Reading a nanobody interface with a DUF5606 protein

The target is a DUF5606 domain-containing protein from Chitinophagaceae, and the sequence here may be just one domain of it. The binder is a nanobody.

Target sequence: MEYSKLISVTGIAGLFELVGSKTDGAIVRSLDDKSTKFVSSRVHNFSHLESIEVYTVRENVNLVEVFQAMDKSKAALPSDKDDKAVKAYFQKVYPDMDFDRVYASDMKKMVKWFNILKANQVELKLNEEPPAEA

Starting nanobody: EVQLVESGGGLVQAGGSLRLFCAASGFTISRKQMAWLRQAPGKRREWVALILGDDITFYADSVKDRFTISRDNAKNTVSLQMNSLKPEDTAIYFCARYIFDDRYLWGQGTQVTVSS

Here is the predicted structure of the unmutated complex.
Amino acid sequence: MEYSKLISVTGIAGLFELVGSKTDGAIVRSLDDKSTKFVSSRVHNFSHLESIEVYTVRENVNLVEVFQAMDKSKAALPSDKDDKAVKAYFQKVYPDMDFDRVYASDMKKMVKWFNILKANQVELKLNEEPPAEA
Amino acid sequence: EVQLVESGGGLVQAGGSLRLFCAASGFTISRKQMAWLRQAPGKRREWVALILGDDITFYADSVKDRFTISRDNAKNTVSLQMNSLKPEDTAIYFCARYIFDDRYLWGQGTQVTVSS
């Protein structure tokens, strides 16, 4: 399953594959239970997971870099319901993260998504792109 | 520095058309998730149109079949073609680059006024 094909939906937990698009929304398949459903674009924002950025003390990084660091770490994953535990976890695993701009809710979401990605054996990489013009 | 600059707003009669442009600098829009939002006087900013990194598009019900979002990677611009304009479309229109959750990098906006 390709990381680049996964989407998140504002207001709905979990990760999805886009099955089909319509003018007023999308048909999505849940990675959690494989169910399909229609999600209205009127009330929800759709995002490719590969588009998401994370604030750091320098320039923003792609979220996939944070997941890659989590995958290489030997630190135990925290409960995704414990604000202090998630912050402490990312302070160890990705210390350059800007903890003033990345909220506890963002970090909890990263932990939830990481569990889903691992359960579905998603390869944590972006698609190859042509080299940027100099 | 990263910037989004909207243009093309103005005064137009109901039933008319207008094309908005959003020029991006400091980053390339290729494969970025981009959006147009609008804010009418006394109302909160509402989502209007969305273009995903693979150019799949979505529209709010209020503008469906009247507005078209598109991108031009060569010019590094996003456009919003607005047809069959209504007084209810009067708002400041913002171009945005998606970051995470409900956070975007915003432009300054361009005013669109539709007279009856």

The site spans the target's strands around Phe46, Ser47, His48 and Glu53, nearby loops, and a helix carrying Asp106, Lys109, Met110 and Trp113. Residues are numbered sequentially along each chain, without an antibody numbering scheme.

All structures and effects on binding here are computed, not measured. Each variant is built on the current lead, initially the starting nanobody, and compared with it.

What does L52F do in the binder's CDR2?

Prediction: The variant is expected to bind far better, and it becomes the current lead. Leu52 packs only against the target's His48, whereas Phe52 also reaches Ile7, Phe46 and Ser47. A broad aromatic ring probably covers this partly hydrophobic patch more fully, outweighing the loss of the hydrogen bond from the binder's Asp54 to His48.

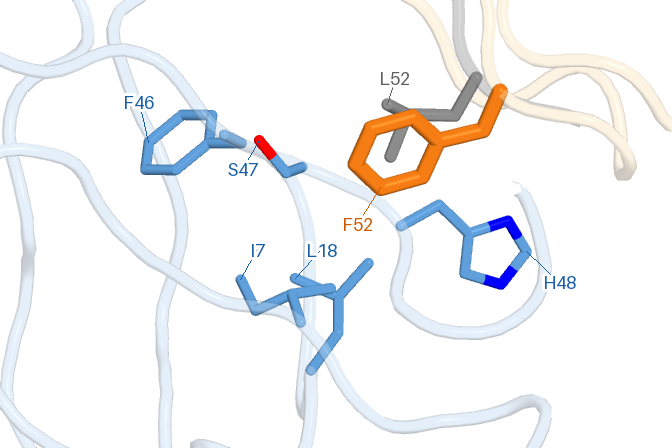
L52F near the target's Ile7, Phe46, Ser47 and His48, with the old side chain in gray, the new in orange and target residues in blue. Only one of the repeated predictions is pictured each time, with dashes for its possible hydrogen bonds; the text counts only contacts that most of the models share.

How does I99V, which trims a CDR3 side chain, fare?

Prediction: This is computed to be unfavorable, so Ile99 stays. Valine keeps the backbone hydrogen bond with the target's Glu53 and the packing on Glu53 and Tyr55, and new contacts appear elsewhere. The contacts do not explain the decline.

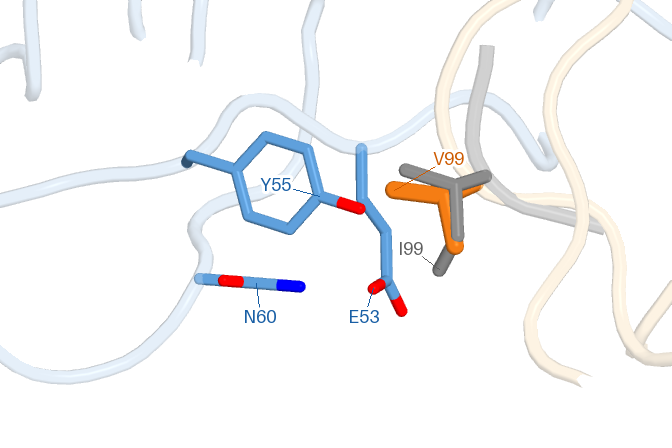
I99V with the target's Glu53, Tyr55 and Asn60.

What about F100L, next door in CDR3?

Prediction: The variant is predicted to bind worse and is set aside. Phe100 lies against the target's Ile52 and the helix residues Asp106, Lys109, Met110 and Trp113. Of these, leucine keeps only Asp106, shifting toward Val54 and Tyr55 and taking over the backbone bond to Glu53 from the binder's Ile99. The ring seems better able to span the helix face.

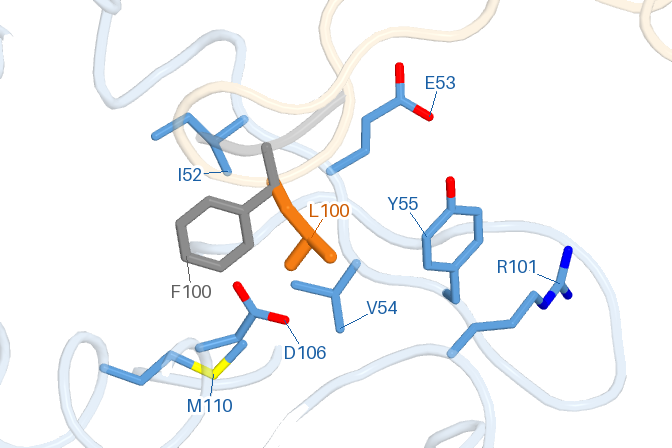
F100L among the target's Ile52, Glu53, Val54, Tyr55, Asp106 and Met110.

What happens when F52W enlarges the ring in CDR2?

Prediction: The mutation is expected to hurt, and Phe52 remains. Tryptophan still meets the target's Ile7, Phe46 and His48, loses Ser47, and adds Leu18 and a hydrogen bond to the Phe46 backbone. Extra contacts need not mean a better fit. With leucine also behind, phenylalanine may be closest to the size this patch accommodates.

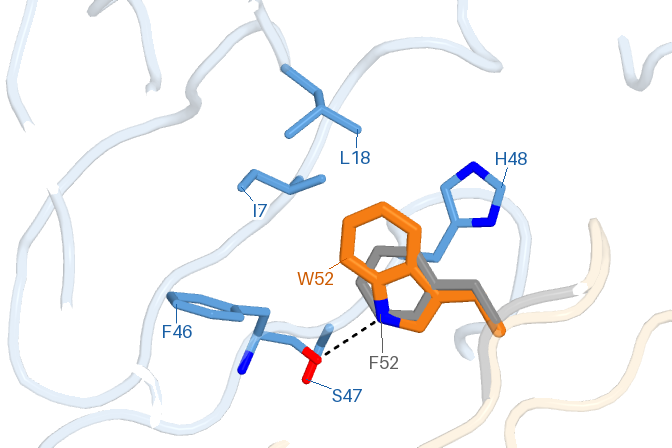
F52W beside the target's Ile7, Leu18, Phe46, Ser47 and His48.

How does I99M, an unbranched side chain in CDR3, compare?

Prediction: Binding is computed to be far worse, so the current lead stands. Methionine keeps the target's Tyr55 but loses both the packing and the backbone hydrogen bond with Glu53, which now forms a salt bridge with the binder's Lys32. Isoleucine and valine branch near the backbone and favor an extended chain, which may explain why both hold that hydrogen bond while methionine does not.

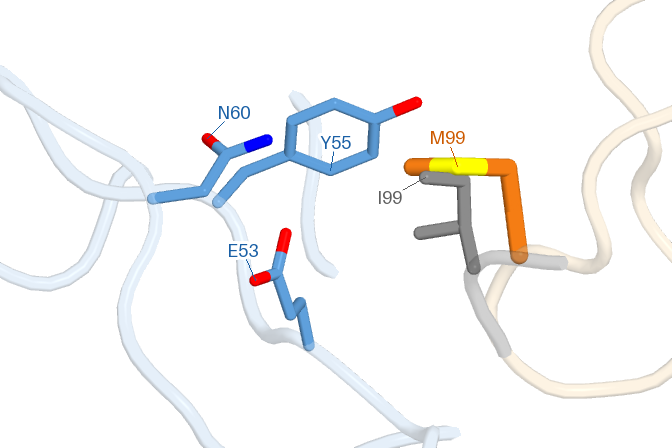
I99M near the target's Glu53, Tyr55 and Asn60.

What is the effect of F58M in CDR2?

Prediction: It is expected to hurt greatly and is dropped. Phe58 rests on the target's Ser21, Gly25, Ala26 and Phe46, but with methionine the binder has no reliably modelled placement. Small residues such as glycine and alanine leave a surface that a flat ring can lie against, and a flexible chain may be a poor substitute.

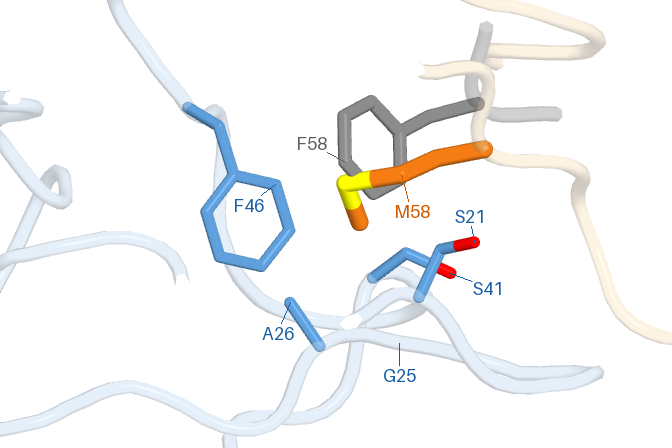
F58M with the target's Ser21, Gly25, Ala26, Ser41 and Phe46.

Where does R103Q, which removes a charge from CDR3, leave us?

Prediction: The change is computed to be unfavorable, and arginine is retained. The binder's Arg103 forms a salt bridge with the target's Asp106, packs on its Tyr103 and hydrogen bonds to the backbone of its Arg101. Glutamine gives these up and touches only Tyr55, probably because it is both shorter and uncharged.

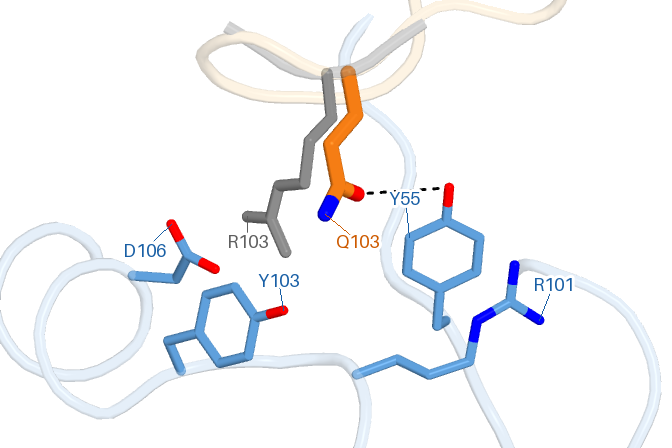
R103Q amid the target's Tyr55, Arg101, Tyr103 and Asp106.

What does Y98L do in CDR3?

Prediction: The variant is predicted to bind better and takes over as the current lead. Tyr98 hydrogen bonds to the target's Ser47 and packs on Ser47 and Ile52, while leucine keeps only the Ser47 packing.

The benefit may come from the neighbors resettling. The binder's Lys32 gains a salt bridge with Glu53, and Arg31 a hydrogen bond to the Asn127 backbone. Its Asp101 bonds to Ser8 and no longer sits close to the like-charged Asp106. Packing is lost between the binder's Phe52 and Ser47, and between its Ile99 and Glu53.

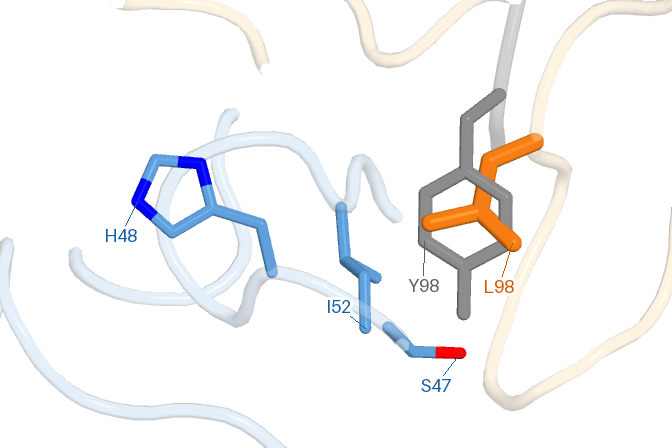
Y98L next to the target's Ser47, His48 and Ile52.

How does R31L play out in CDR1?

Prediction: Binding is expected to stay about the same, so the current lead is kept. Arg31 hydrogen bonds through its own backbone to the target's Ser51, bonds to the Asn127 backbone and packs on Glu129. Leucine merely grazes Ser51. Those contacts apparently add little, perhaps because they involve a loop near the end of the target chain.

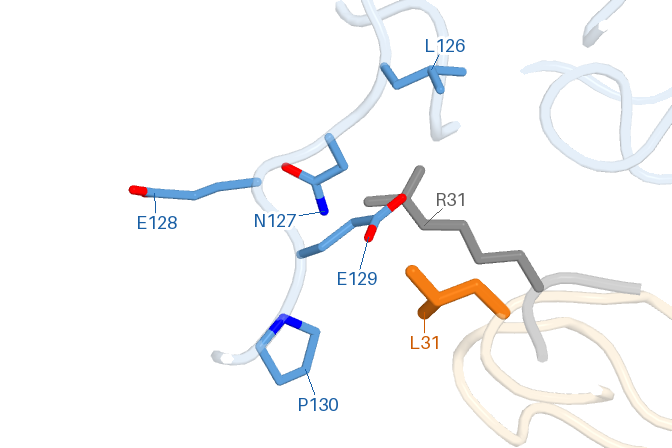
R31L by the target's Leu126, Asn127, Glu128 and Glu129.

What follows from Y59F, which removes a hydroxyl in CDR2?

Prediction: The mutation is computed to be roughly neutral and is not adopted. Tyr59 binds the target's Ser41 through its backbone, which phenylalanine does too. Packing and a backbone hydrogen bond with Thr23 appear, as does a salt bridge from the binder's Lys64 to Asp24, with no evident net benefit.

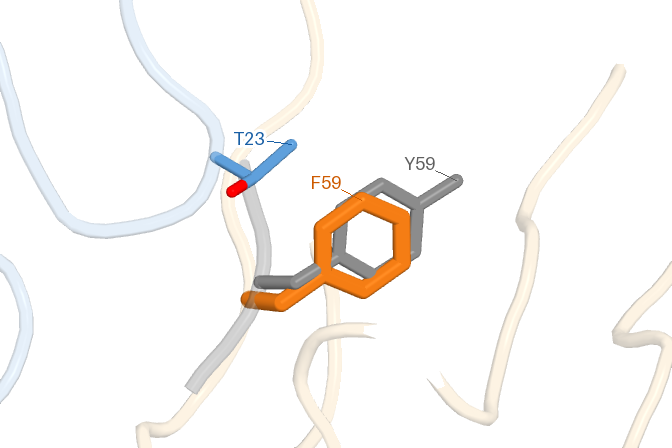
Y59F alongside the target's Thr23.

What if K32R exchanges one positive residue for another in CDR1?

Prediction: Little change in binding is expected, and Lys32 stays. Lysine packs on the target's Glu53 and forms a salt bridge with it. Arginine preserves the bridge without the packing, so the two seem interchangeable here.

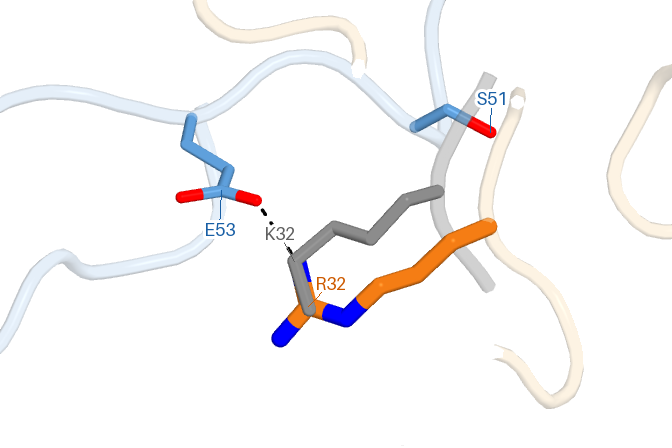
K32R with the target's Ser51 and Glu53.

And Q33A, the next position in CDR1?

Prediction: This variant is predicted to bind far worse and is discarded. Gln33 hydrogen bonds to the backbone of the target's Phe46 and His48, and with alanine no dependable arrangement of the complex emerges. A glutamine amide can both donate and accept hydrogen bonds, which suits an exposed strand backbone. A methyl group can do neither, so an anchor is probably lost.

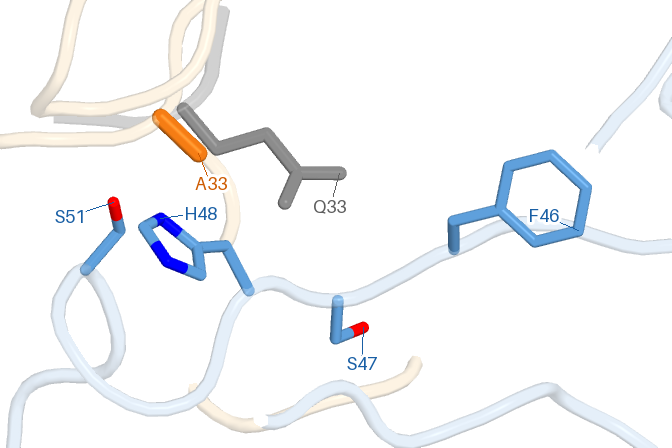
Q33A near the target's Phe46, Ser47, His48 and Ser51.

What comes of Y59A, which removes the whole ring from this CDR2 position?

Prediction: The computed effect is negligible, and Tyr59 remains. Alanine keeps the backbone hydrogen bond to the target's Ser41. As with phenylalanine, a backbone bond to Thr23 forms and the binder's Lys64 pairs with Asp24. All the residues tried here fare alike, suggesting that this position works through its main chain.

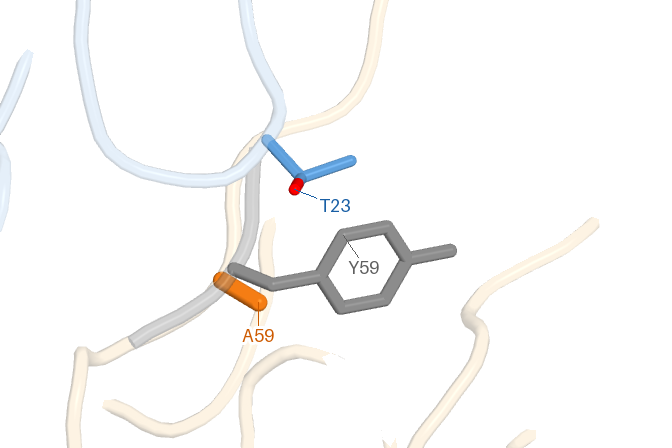
Y59A beside the target's Thr23.

How does the binder respond to D101P in CDR3?

Prediction: Proline is expected to hurt, so Asp101 is kept. The aspartate hydrogen bonds to the target's Ser8 and Ser47, forms a salt bridge with Lys109, and packs on Lys109 and Trp113. Proline offers only packing, on Ser47, Ile52 and Trp113. The binder's Asp102 also trades its bonds with Asn45 and Ser47 for one with Thr10. Both the missing carboxylate and a constrained backbone could contribute.

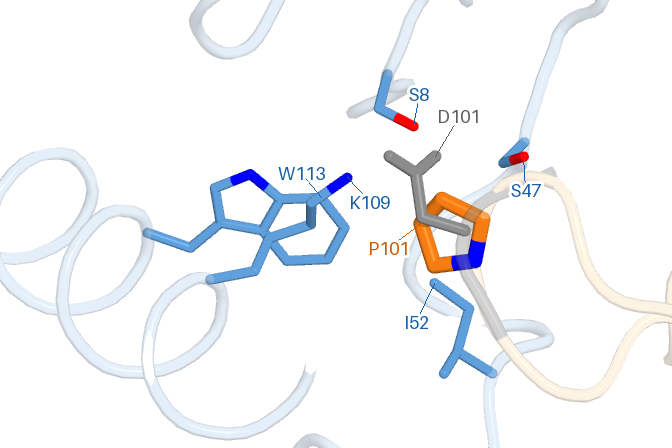
D101P among the target's Ser8, Ser47, Ile52, Lys109 and Trp113.

What does F58G do in CDR2?

Prediction: It is computed to be highly unfavorable and is not carried forward. Glycine makes no consistent contact with the target, abandoning the ring's seat on Ser21, Gly25, Ala26 and Phe46. The binder's Arg31 also loses its bond to Asn127. Together with the methionine result, this suggests that the ring itself matters.

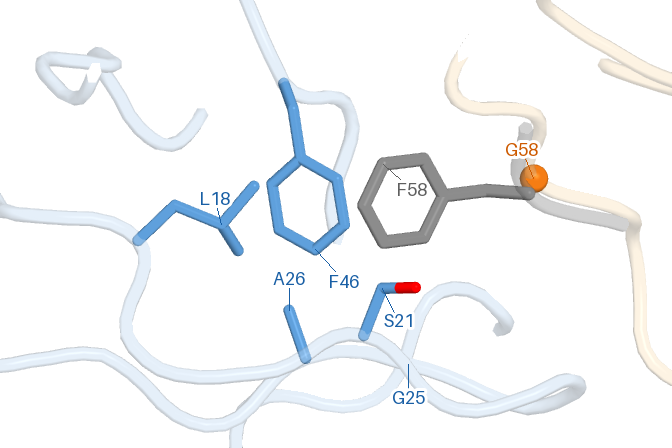
F58G with the target's Leu18, Ser21, Gly25, Ala26 and Phe46.

How does I99V fare in CDR3 now that the current lead carries Leu98?

Prediction: This time binding is predicted to be about unchanged, and Ile99 stays. Isoleucine now packs only on the target's Tyr55, and valine does the same. The earlier penalty may have depended on how the loop sat against Glu53. A mutation's effect can change with its neighbors.

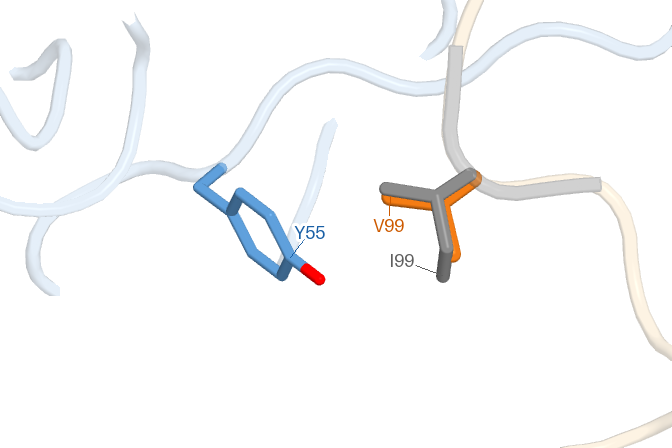
I99V next to the target's Tyr55.

What happens when K32L removes a charge from CDR1?

Prediction: The mutation is expected to make little difference, and the current lead stands. Leucine packs on the target's Glu53 but cannot form lysine's salt bridge. Elsewhere, the binder's Leu98 gains contact with Ile52 and its Phe100 with Leu63. Either that packing compensates or the bridge contributes little, so the bridge alone is unlikely to explain the gain from Y98L.

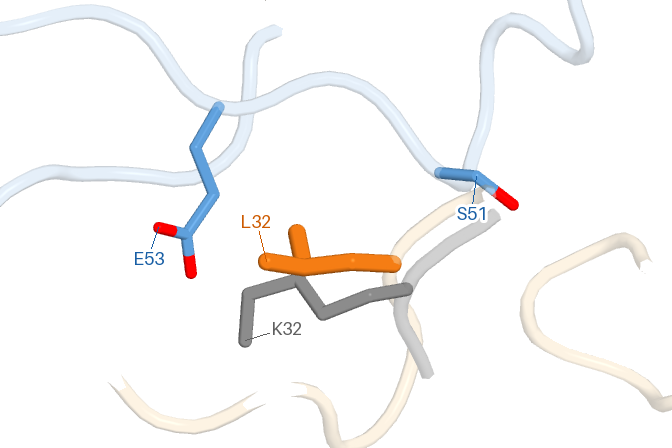
K32L near the target's Ser51 and Glu53.

The best design overall is L52F+Y98L. It is predicted to bind far better than the starting nanobody, with a confidently modelled interface.

Final sequence: EVQLVESGGGLVQAGGSLRLFCAASGFTISRKQMAWLRQAPGKRREWVALIFGDDITFYADSVKDRFTISRDNAKNTVSLQMNSLKPEDTAIYFCARLIFDDRYLWGQGTQVTVSS

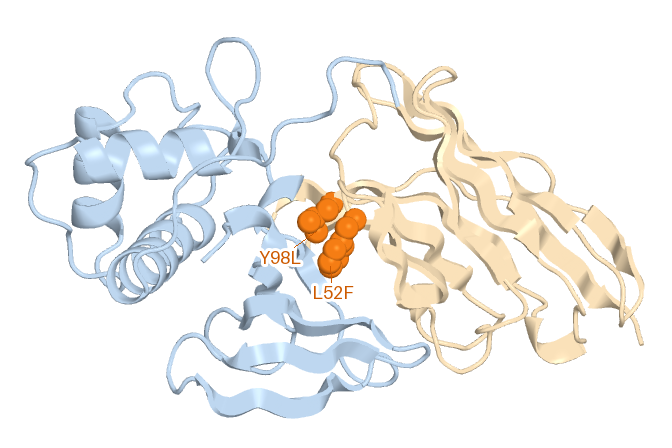
The whole final complex, with the target in pale blue, the binder in pale orange and the side chains that differ from the start as orange spheres.

So what does this target want from a binder? The predictions favor phenylalanine at binder position 52 against the target's Ile7, Phe46 and His48, at 58 over Gly25 and Ala26, and at 100 against Ile52 and the helix. They also favor matched polar partners: the binder's Gln33 for the backbone of Phe46 and His48, its Asp101 for Ser8, Ser47 and Lys109, and its Arg103 for Asp106. In CDR3, leucine is preferred to tyrosine at 98, and isoleucine suits 99, with valine comparable only alongside Leu98. Binder positions 31, 32 and 59 tolerate the substitutions tried.

The predictions argue most strongly against alanine at 33, methionine or glycine at 58, and methionine at 99. They also disfavor tryptophan at 52, leucine at 100, proline at 101 and glutamine at 103.